# Mutating a minibinder against a MerR family regulator

The target was a MerR family transcriptional regulator from Actinomycetes, possibly only one domain of it.

Target sequence: MKSIGEVAARFGLPTHVLRHWEAEGLLAPARAGDRRRYTDADLYQVAAILISKEAGFGLADIRTMLAARTAPARHEVMARHRERLLARIARAQAALDMLEGGLECPHDDIMTCPHFQGFLADRLQSPAATEPDRRTADRS

Starting minibinder: GNYWYGDYTPEEVFRIILRILVRDAAEGSFESMEDFREELADAEDYQRALGLTEEELERALRAAQ

This is the structural model for those sequences.
Amino acid sequence: MKSIGEVAARFGLPTHVLRHWEAEGLLAPARAGDRRRYTDADLYQVAAILISKEAGFGLADIRTMLAARTAPARHEVMARHRERLLARIARAQAALDMLEGGLECPHDDIMTCPHFQGFLADRLQSPAATEPDRRTADRS
Amino acid sequence: GNYWYGDYTPEEVFRIILRILVRDAAEGSFESMEDFREELADAEDYQRALGLTEEELERALRAAQ
């Protein structure tokens, strides 16, 4: 069994992150006296939270997915997240297409480049379709 | 904001963490007062980097008494 400090070091996290995840109901380590003791099962839970964060899930959705006892209970969360990821991929691809055109453009002024002008014209036709990800600037 | 902490503001996260740290200290869960102070300072610095103001910090500390 491992202390909170050992687990934090193993996963490269501040200790207060592990405390917060416990307060959010994502972790429930046992106590030995007044000290937290993490089992191997707790370490797998930490790893599952990390993998889910890397996939872009928020903590509430992670709680729902990891607590789900049935496939339908988690599928709605996963499907919503799939659509968010597809939107992010589409935006990244559009940005790459613009960059590729710019790298091939011989014009000195990008505002005179026909390729870039095409992107501007498209943006003016469909501004709502190009709105930024609503992860709300994490929130400045 | 707080990648690890969900949709809370820096002040809200700091209040949550502070409450947990104070409770843990009262229960004897830290090896020393220095360990408690170091972890508190780390949490303060983390939230300052995310926009916690000194006024918000002081307000949270006072509310925890």
């Amino acid at each position: 069994m491992k202390s909170i400090g050992e687990v934090a070091a193993r996963f490269g996290l501040p200790t207060h992150v592990l405390r917060h995840w416990e307060a959010e109901g994502l972790l429930a380590p046992a106590r030995a006296g007044d000290r937290r003791r993490y089992t191997d099962a707790d370490l797998y839970q930490v790893a599952a939270i990390l993998i889910s964060k890397e996939a872009g899930f928020g903590l509430a959705d992670i709680r729902t997915m990891l607590a789900a006892r049935t496939a339908p209970a988690r599928h709605e969360v996963m499907a919503r997240h799939r659509e968010r990821l597809l939107a992010r991929i589409a935006r990244a691809q559009a940005a790459l297409d613009m960059l590729e055109g710019g790298l091939e453009c011989p014009h000195d002024d990008i505002m005179t480049c026909p390729h870039f002008q095409g992107f501007l014209a498209d943006r003016l036709q469909s501004p709502a379709a190009t709105e930024p990800d609503r992860r709300t600037a994490d929130r400045s | 904001g707080n990648y690890w902490y969900g949709d809370y503001t820096p002040e809200e996260v700091f209040r949550i963490i502070l409450r947990i740290l104070v409770r843990d200290a009262a229960e004897g869960s830290f090896e020393s007062m220095e360990d408690f102070r170091e972890e508190l300072a780390d949490a303060e610095d983390y939230q300052r980097a995310l926009g916690l103001t000194e006024e918000e910090l002081e307000r949270a500390l006072r509310a925890a008494q």

All structures and effects on binding described here were inferred by computation, and none was observed in an experiment.

## Round 1: D7S and A43M

The pairing of D7S with A43M was disfavored by the calculation relative to the starting design, which served as the reference. The binder lost a negative charge at loop position 7 and gained a long, nonpolar side chain in helix 2. Neither version could be placed reliably on the target, so no contact explained the difference.

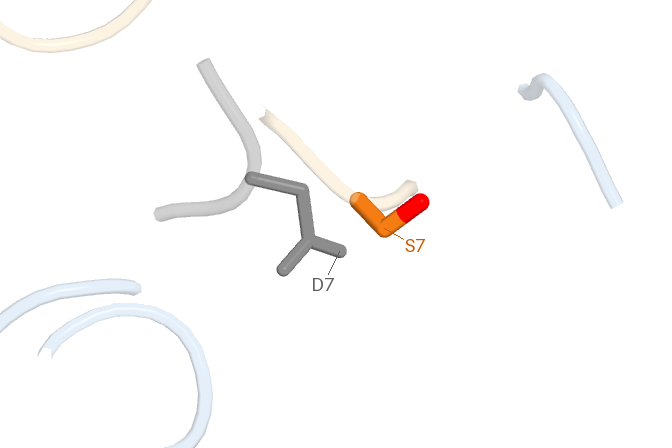
D7S is shown with the old binder laid onto the new pose, the old side chain gray and the new one orange; target residues, blue in these close-ups, are too distant to appear. Here and below, any dashes link polar atoms that lie close in one sampled model; the text counts only contacts that most of the models share.

## Round 2: D7E and A43Q

With D7E and A43Q, the modelled interface deteriorated. This time the binder's loop kept its charge on a longer side chain, and helix 2 received a polar amide. The binding mode remained uncertain, and the starting design stayed the reference.

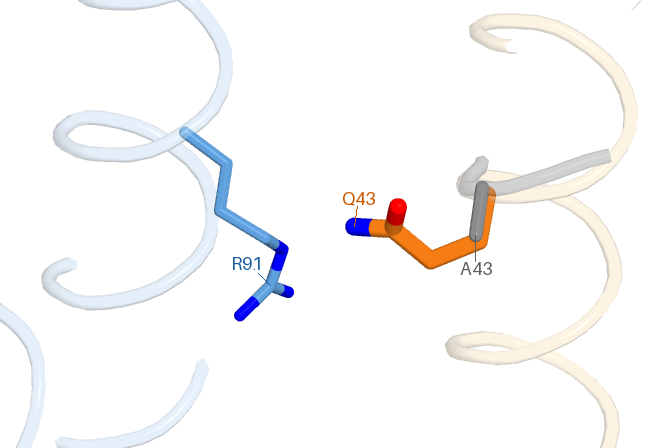
A43Q is shown with target Arg91, the old binder laid onto the new pose.

## Round 3: W4V and Y5N

The calculation disfavored W4V together with Y5N. These mutations replaced neighboring aromatic residues in the binder's N-terminal loop with smaller ones. Broad rings offer more surface for burial than valine or asparagine, but without a dependable model of the complex, that explanation was conjecture.

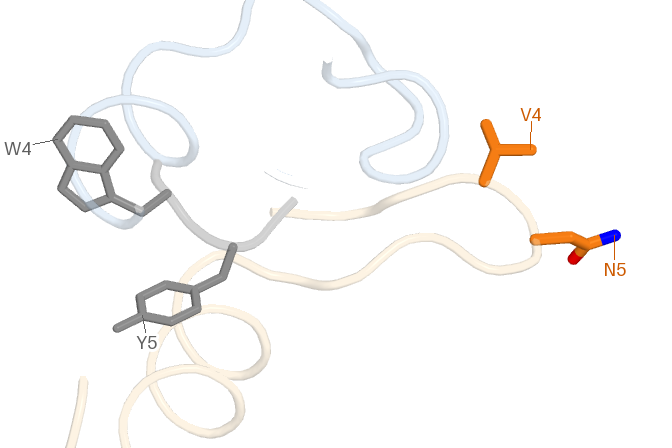
W4V and Y5N are shown with the old binder laid onto the new pose and no target residue close enough to draw.

## Round 4: L21F and A43G

L21F and A43G were jointly disfavored by the calculation. The first put an aromatic ring on the binder's helix 1, and the second put glycine in helix 2. Glycine's flexibility tends to destabilize helices, although the unresolved docking left the cause of this result open.

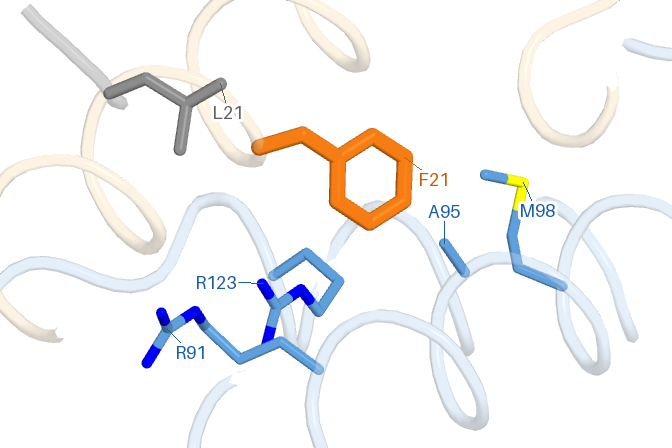
L21F is shown with target Arg91, Ala95, Met98 and Arg123, the old binder laid onto the new pose.

## Round 5: I17H and G28A

Introducing I17H and G28A made the modelled interface deteriorate. A branched hydrocarbon in the binder's helix 1 became a polar ring, and a loop glycine lost some of its backbone freedom. No trustworthy contacts emerged, and both mutations were discarded.

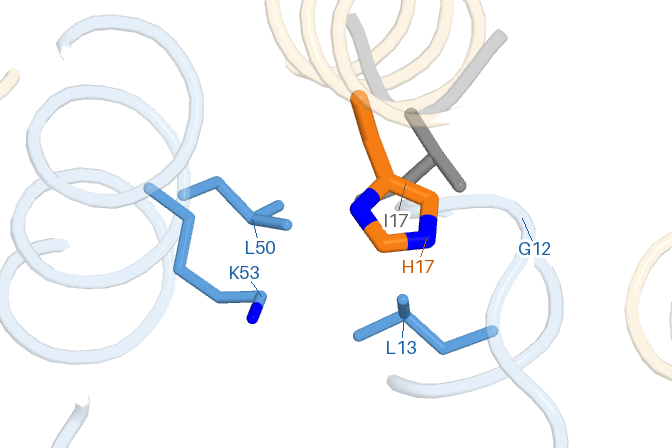
I17H is shown with target Gly12, Leu13, Leu50 and Lys53, the old binder laid onto the new pose.

## Round 6: Y5G and F30D

The variant carrying Y5G and F30D was disfavored by the calculation. Each mutation removed an aromatic ring from a binder loop, leaving no side chain at position 5 and a carboxylate at position 30. The binder still had no well-defined site on the target.

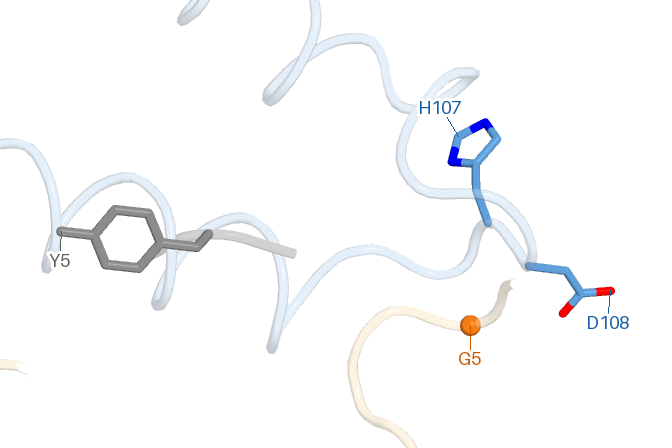
Y5G is shown with target His107 and Asp108, the old binder laid onto the new pose.

## Round 7: E39A and Y46L

After E39A and Y46L, the modelled interface deteriorated. Both lay in the binder's helix 2, which gave up a carboxylate and a phenol for purely nonpolar groups. Alanine and leucine generally suit helices, but the binder's placement stayed uncertain and the reference was retained.

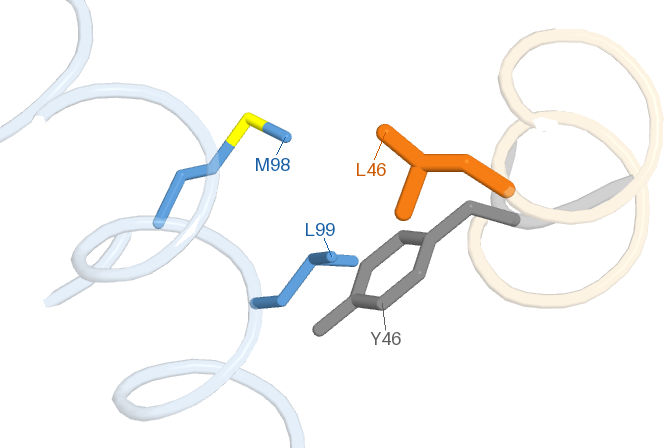
Y46L is shown with target Met98 and Leu99, the old binder laid onto the new pose.

## Round 8: Y5S and E39A

Y5S combined with E39A was disfavored by the calculation. Serine kept a hydroxyl at the binder's loop position 5, without the reach or surface of tyrosine. E39A had now appeared in two disfavored pairs, but never alone, and neither pair gave interpretable contacts.

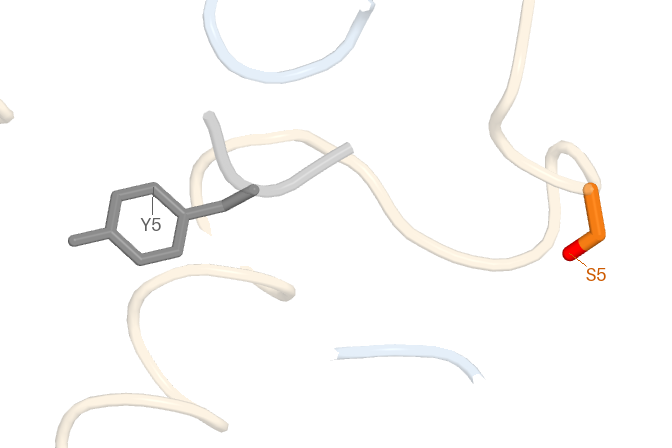
Y5S is shown with the old binder laid onto the new pose and no target residue within drawing range.

## Round 9: Y3F and F30P

When Y3F was paired with F30P, the modelled interface deteriorated. One binder loop lost only a hydroxyl, while another exchanged an aromatic side chain for proline, which constrains the backbone and removes its amide hydrogen. With no credible docked arrangement, their effects could not be separated.

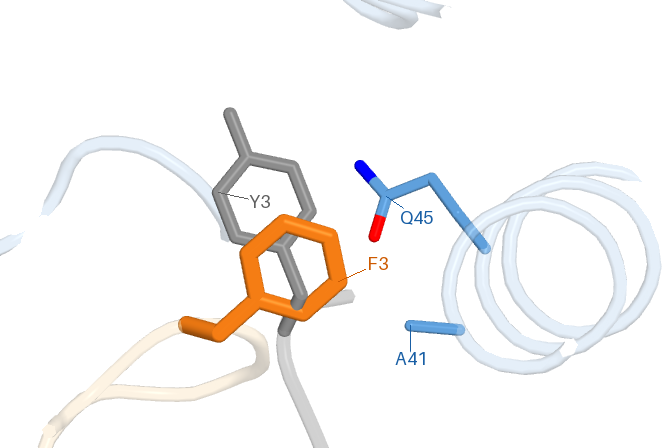
Y3F is shown with target Ala41 and Gln45, the old binder laid onto the new pose.

## Round 10: Y5E and G28A

The calculation disfavored the loop mutations Y5E and G28A. Glutamate at binder position 5 had now joined asparagine, glycine and serine in a disfavored variant. This was consistent with a preference for the aromatic ring, although each replacement came with another mutation and none gave a reliable complex.

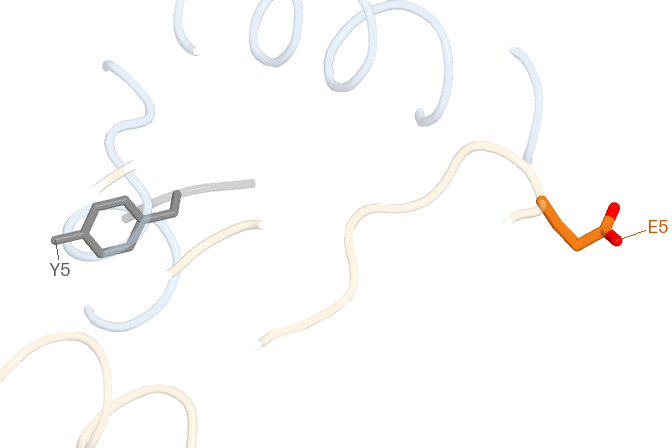
Y5E is shown with the old binder laid onto the new pose and no target residue near enough to appear.

## Round 11: I16Y and Y46L

For I16Y with Y46L, the modelled interface deteriorated. The binder gained a bulky phenol on helix 1 and lost one from helix 2. Its position on the target remained ambiguous, leaving no structural explanation.

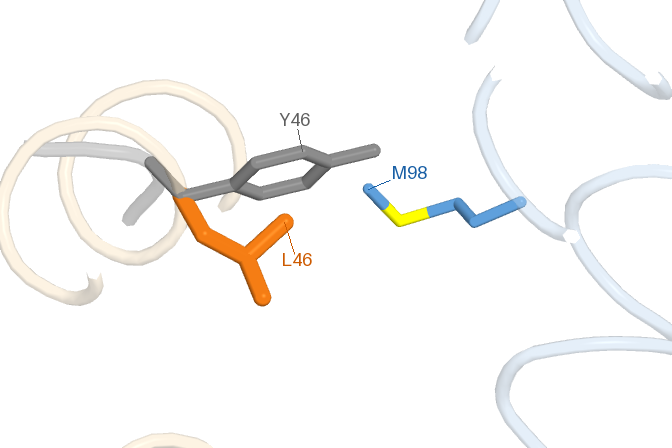
Y46L is shown with target Met98, the old binder laid onto the new pose.

## Round 12: D7E, E27L, F30S and D42A

Together, D7E, E27L, F30S and D42A were disfavored by the calculation. The binder lost an acidic group from each of helices 1 and 2, while its loops had an acid lengthened and a phenyl ring removed. Again no convincing binding mode appeared, and the starting design remained the reference.

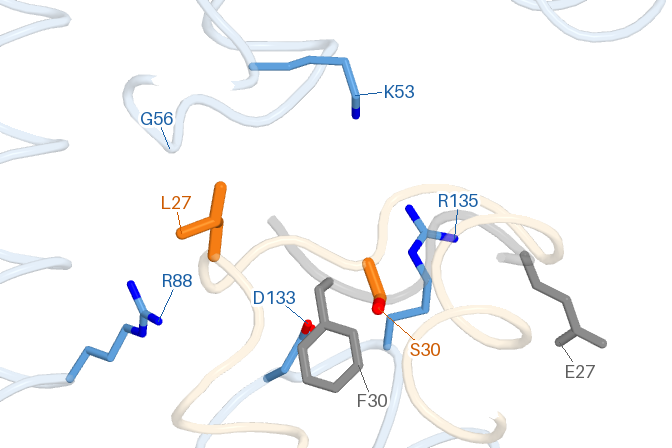
F30S and E27L are shown with target Lys53, Gly56, Arg88, Asp133 and Arg135, the old binder laid onto the new pose.

## Round 13: G6D and S29D

With G6D and S29D, the modelled interface improved. Whereas the reference had no dependable placement, this variant adopted a defined one, with both new loop carboxylates engaged. Binder Asp6 formed a salt bridge with target Lys53, rested against target Gly58 and Leu59, and hydrogen-bonded to the backbone of that leucine. Binder Asp29 formed salt bridges with target Arg19 and Arg36 and a hydrogen bond to the Arg36 backbone.

Aspartate is suited to such sites because its short side chain can pair with a cation while accepting a hydrogen bond from a nearby main-chain amide. Glycine and serine supply no such charge. Anchoring separate loops to basic patches plausibly fixed the binder's orientation, though neither mutation was tested alone. Both were carried into the new reference.

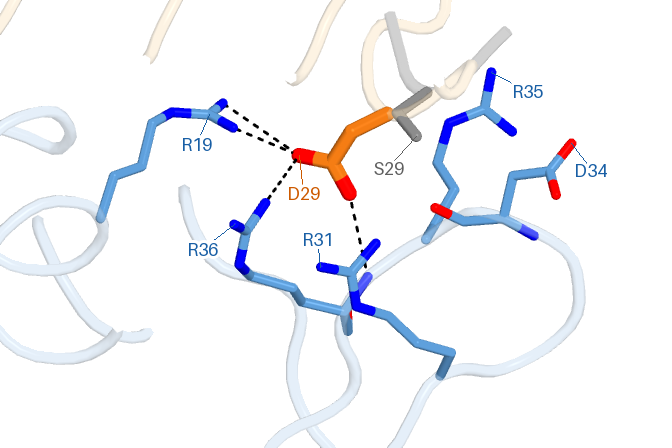
S29D is shown with target Arg19, Arg31, Asp34, Arg35 and Arg36.

## Round 14: D7W and E31Q

D7W and E31Q were strongly disfavored by the calculation. In the reference, the binder's loop residues Asp7 and Glu31 lay against target Arg139 and Arg35, respectively. After mutation, the binder could no longer be positioned reliably.

Both changes removed a negative charge beside an arginine, so weaker electrostatic attraction was a reasonable inference, even though neither contact had been a salt bridge. The bulky tryptophan might also have disturbed the loop next to binder Asp6. The reference kept both acids.

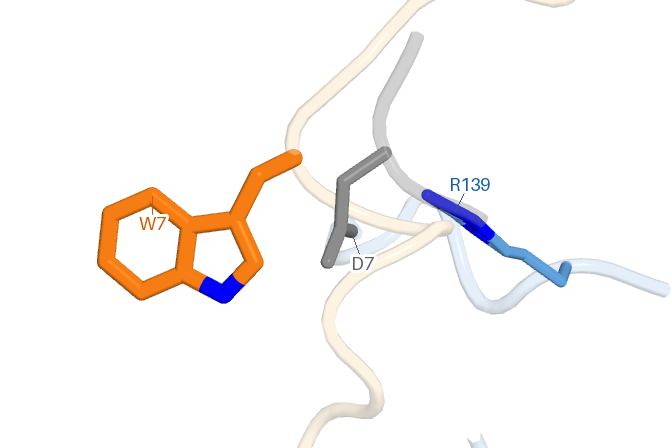
D7W is shown with target Arg139, the variant laid onto the earlier design's pose.

## Round 15: Y3F, W4Y, Y8K and D45S

The modelled interface improved greatly with Y3F, W4Y, Y8K and D45S. In the binder's N-terminal loop, Phe3 kept the close contact and the hydrogen bond from its own backbone that Tyr3 had made with target Lys53. It lost a hydrogen bond to that lysine's backbone, as expected on removing the hydroxyl.

Binder Tyr4, like the tryptophan before it, nestled against target Leu13, Val17, Trp21 and Leu50, and its backbone still hydrogen-bonded to Trp21. It no longer reached target Lys53. This nonpolar patch thus accommodated either ring, and the smaller one may have fitted more comfortably.

Binder positions 8, in the loop, and 45, in helix 2, had no persistent target contact before or after. Elsewhere, binder Glu39 lost its close contact with target Thr15. Since contacts were only kept or lost, they did not explain the large gain, and no single mutation could be credited. All four entered the reference.

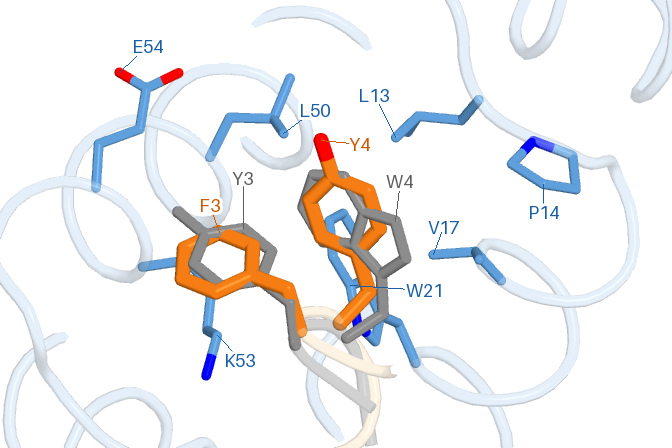
W4Y and Y3F are shown with target Leu13, Pro14, Val17, Trp21, Leu50, Lys53 and Glu54.

## Round 16: R15E and A25L

The calculation disfavored R15E with A25L. These mutations reversed a charge and enlarged a nonpolar side chain on the binder's helix 1, at positions that did not consistently touch the target in either design. Binder Glu31 nevertheless lost its contact with target Arg35, suggesting an indirect effect on the neighboring loop. Neither mutation was kept.

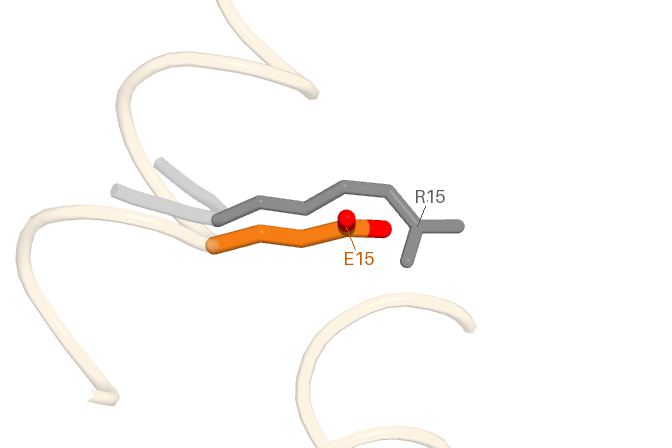
R15E is shown with no target residue close enough to draw.

## Round 17: F14L and L61Y

F14L and L61Y were favored by the calculation. The binder's helix 1 traded an aromatic residue for an aliphatic one, and helix 3 did the reverse. Neither position made lasting contact with the target, before or after, so the interface offered no direct explanation. Better packing within the binder was one possibility. The pair joined the reference.

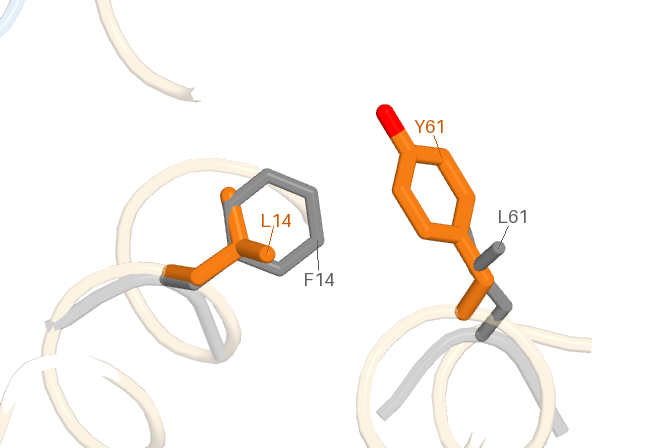
F14L and L61Y are shown with no target residue within drawing range.

## Round 18: R15E and L57K

Under R15E and L57K, the modelled interface deteriorated sharply. These positions, in the binder's helices 1 and 3, had no stable target contacts in either design, yet the interface rearranged. Binder Tyr4 lost its contact with target Leu50, binder Leu21 separated from target Arg19, and binder Glu39 lost its hydrogen bond to the backbone of target His16.

In exchange, binder Phe3 touched target Glu54, binder Tyr46 met target His16, and binder Asp29 formed a salt bridge with target Arg31. These additions evidently did not compensate. Altered charges may have shifted the binder's helices or its seating on the target. The reference was unchanged.

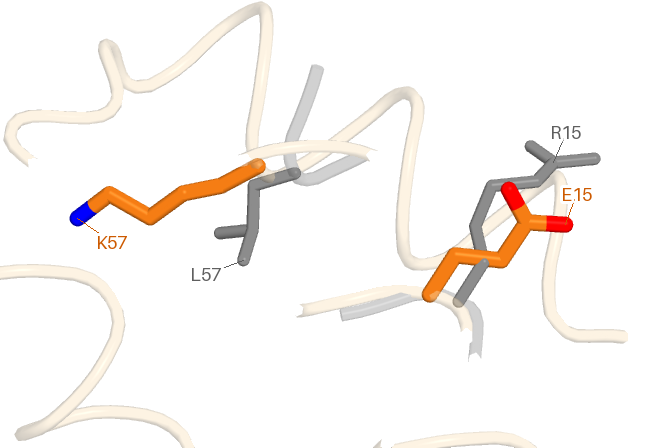
R15E and L57K are shown with no target residue near enough to appear.

## Round 19: A25L and L57K

A25L with L57K left the modelled interface about as good as before. Neither the helix 1 position nor the helix 3 position engaged the target steadily, with old or new side chains. Binder Asp24 lost a packing contact with target Arg19 at little apparent cost, and the reference was retained.

Each mutation had previously been disfavored alongside R15E. Their neutrality together pointed to that charge reversal as the likelier liability, although it was never tested alone and round 16 used an earlier reference.

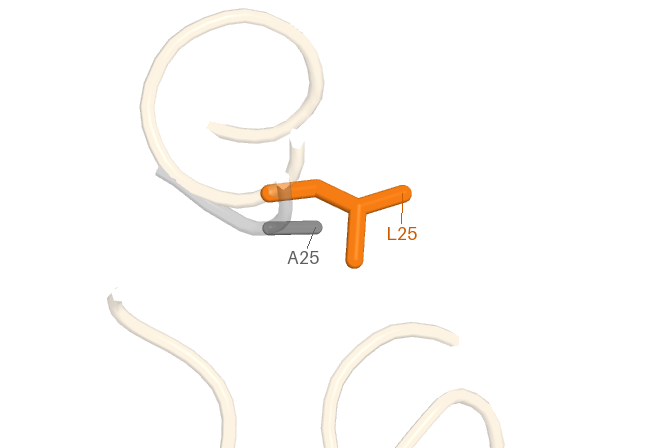
A25L is shown with no target residue close enough to draw.

## What the predictions favor on this target

The best design was the reference from round 17, carrying Y3F, W4Y, G6D, Y8K, F14L, S29D, D45S and L61Y. The calculation strongly favored it over the start and placed it on the target with confidence.

Final minibinder: GNFYYDDKTPEEVLRIILRILVRDAAEGDFESMEDFREELADAESYQRALGLTEEELERAYRAAQ

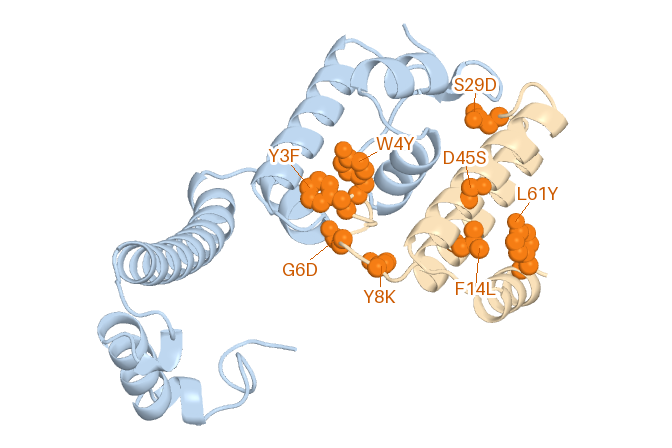
The final complex is shown with the target pale blue, the binder pale orange and the side chains that differ from the start as orange spheres.

The predictions favored acidic groups facing the target's basic residues. Binder Asp6 paired with target Lys53 and hydrogen-bonded to the Leu59 backbone. Binder Asp24 and Asp29 both paired with target Arg19 and Arg36, while binder Glu31 formed a salt bridge with target Arg35, which also hydrogen-bonded to the backbone of binder Gly28. Binder Glu39 combined a salt bridge to target Arg19 with hydrogen bonds to Thr15 and the His16 backbone. Binder Arg23, close to target Arg36, remained a possible source of repulsion, but its replacement was never tested.

Aromatic and aliphatic side chains supplied the modelled packing. Binder Phe3 lay along target Lys53, and binder Tyr4 covered the nonpolar patch of target Leu13, Val17, Trp21 and Leu50. Binder Tyr5 rested on target His16 and His20 and hydrogen-bonded to His16. On the binder's helix 1, Ile16, Ile17, Ile20 and Leu21 lined the target's His16, Arg19 and His20, with binder Phe30 also against that arginine. These roles came from the predicted structure rather than from single mutations.

The predictions argued against removing the acids at binder positions 7 and 31 together, against glutamate at position 15 and, more tentatively, against stripping the ring from position 5. They favored a binder with aspartates anchoring its loops to the target's basic patches, aromatic rings at positions 3 to 5, and a nonpolar helix face against the target's histidines.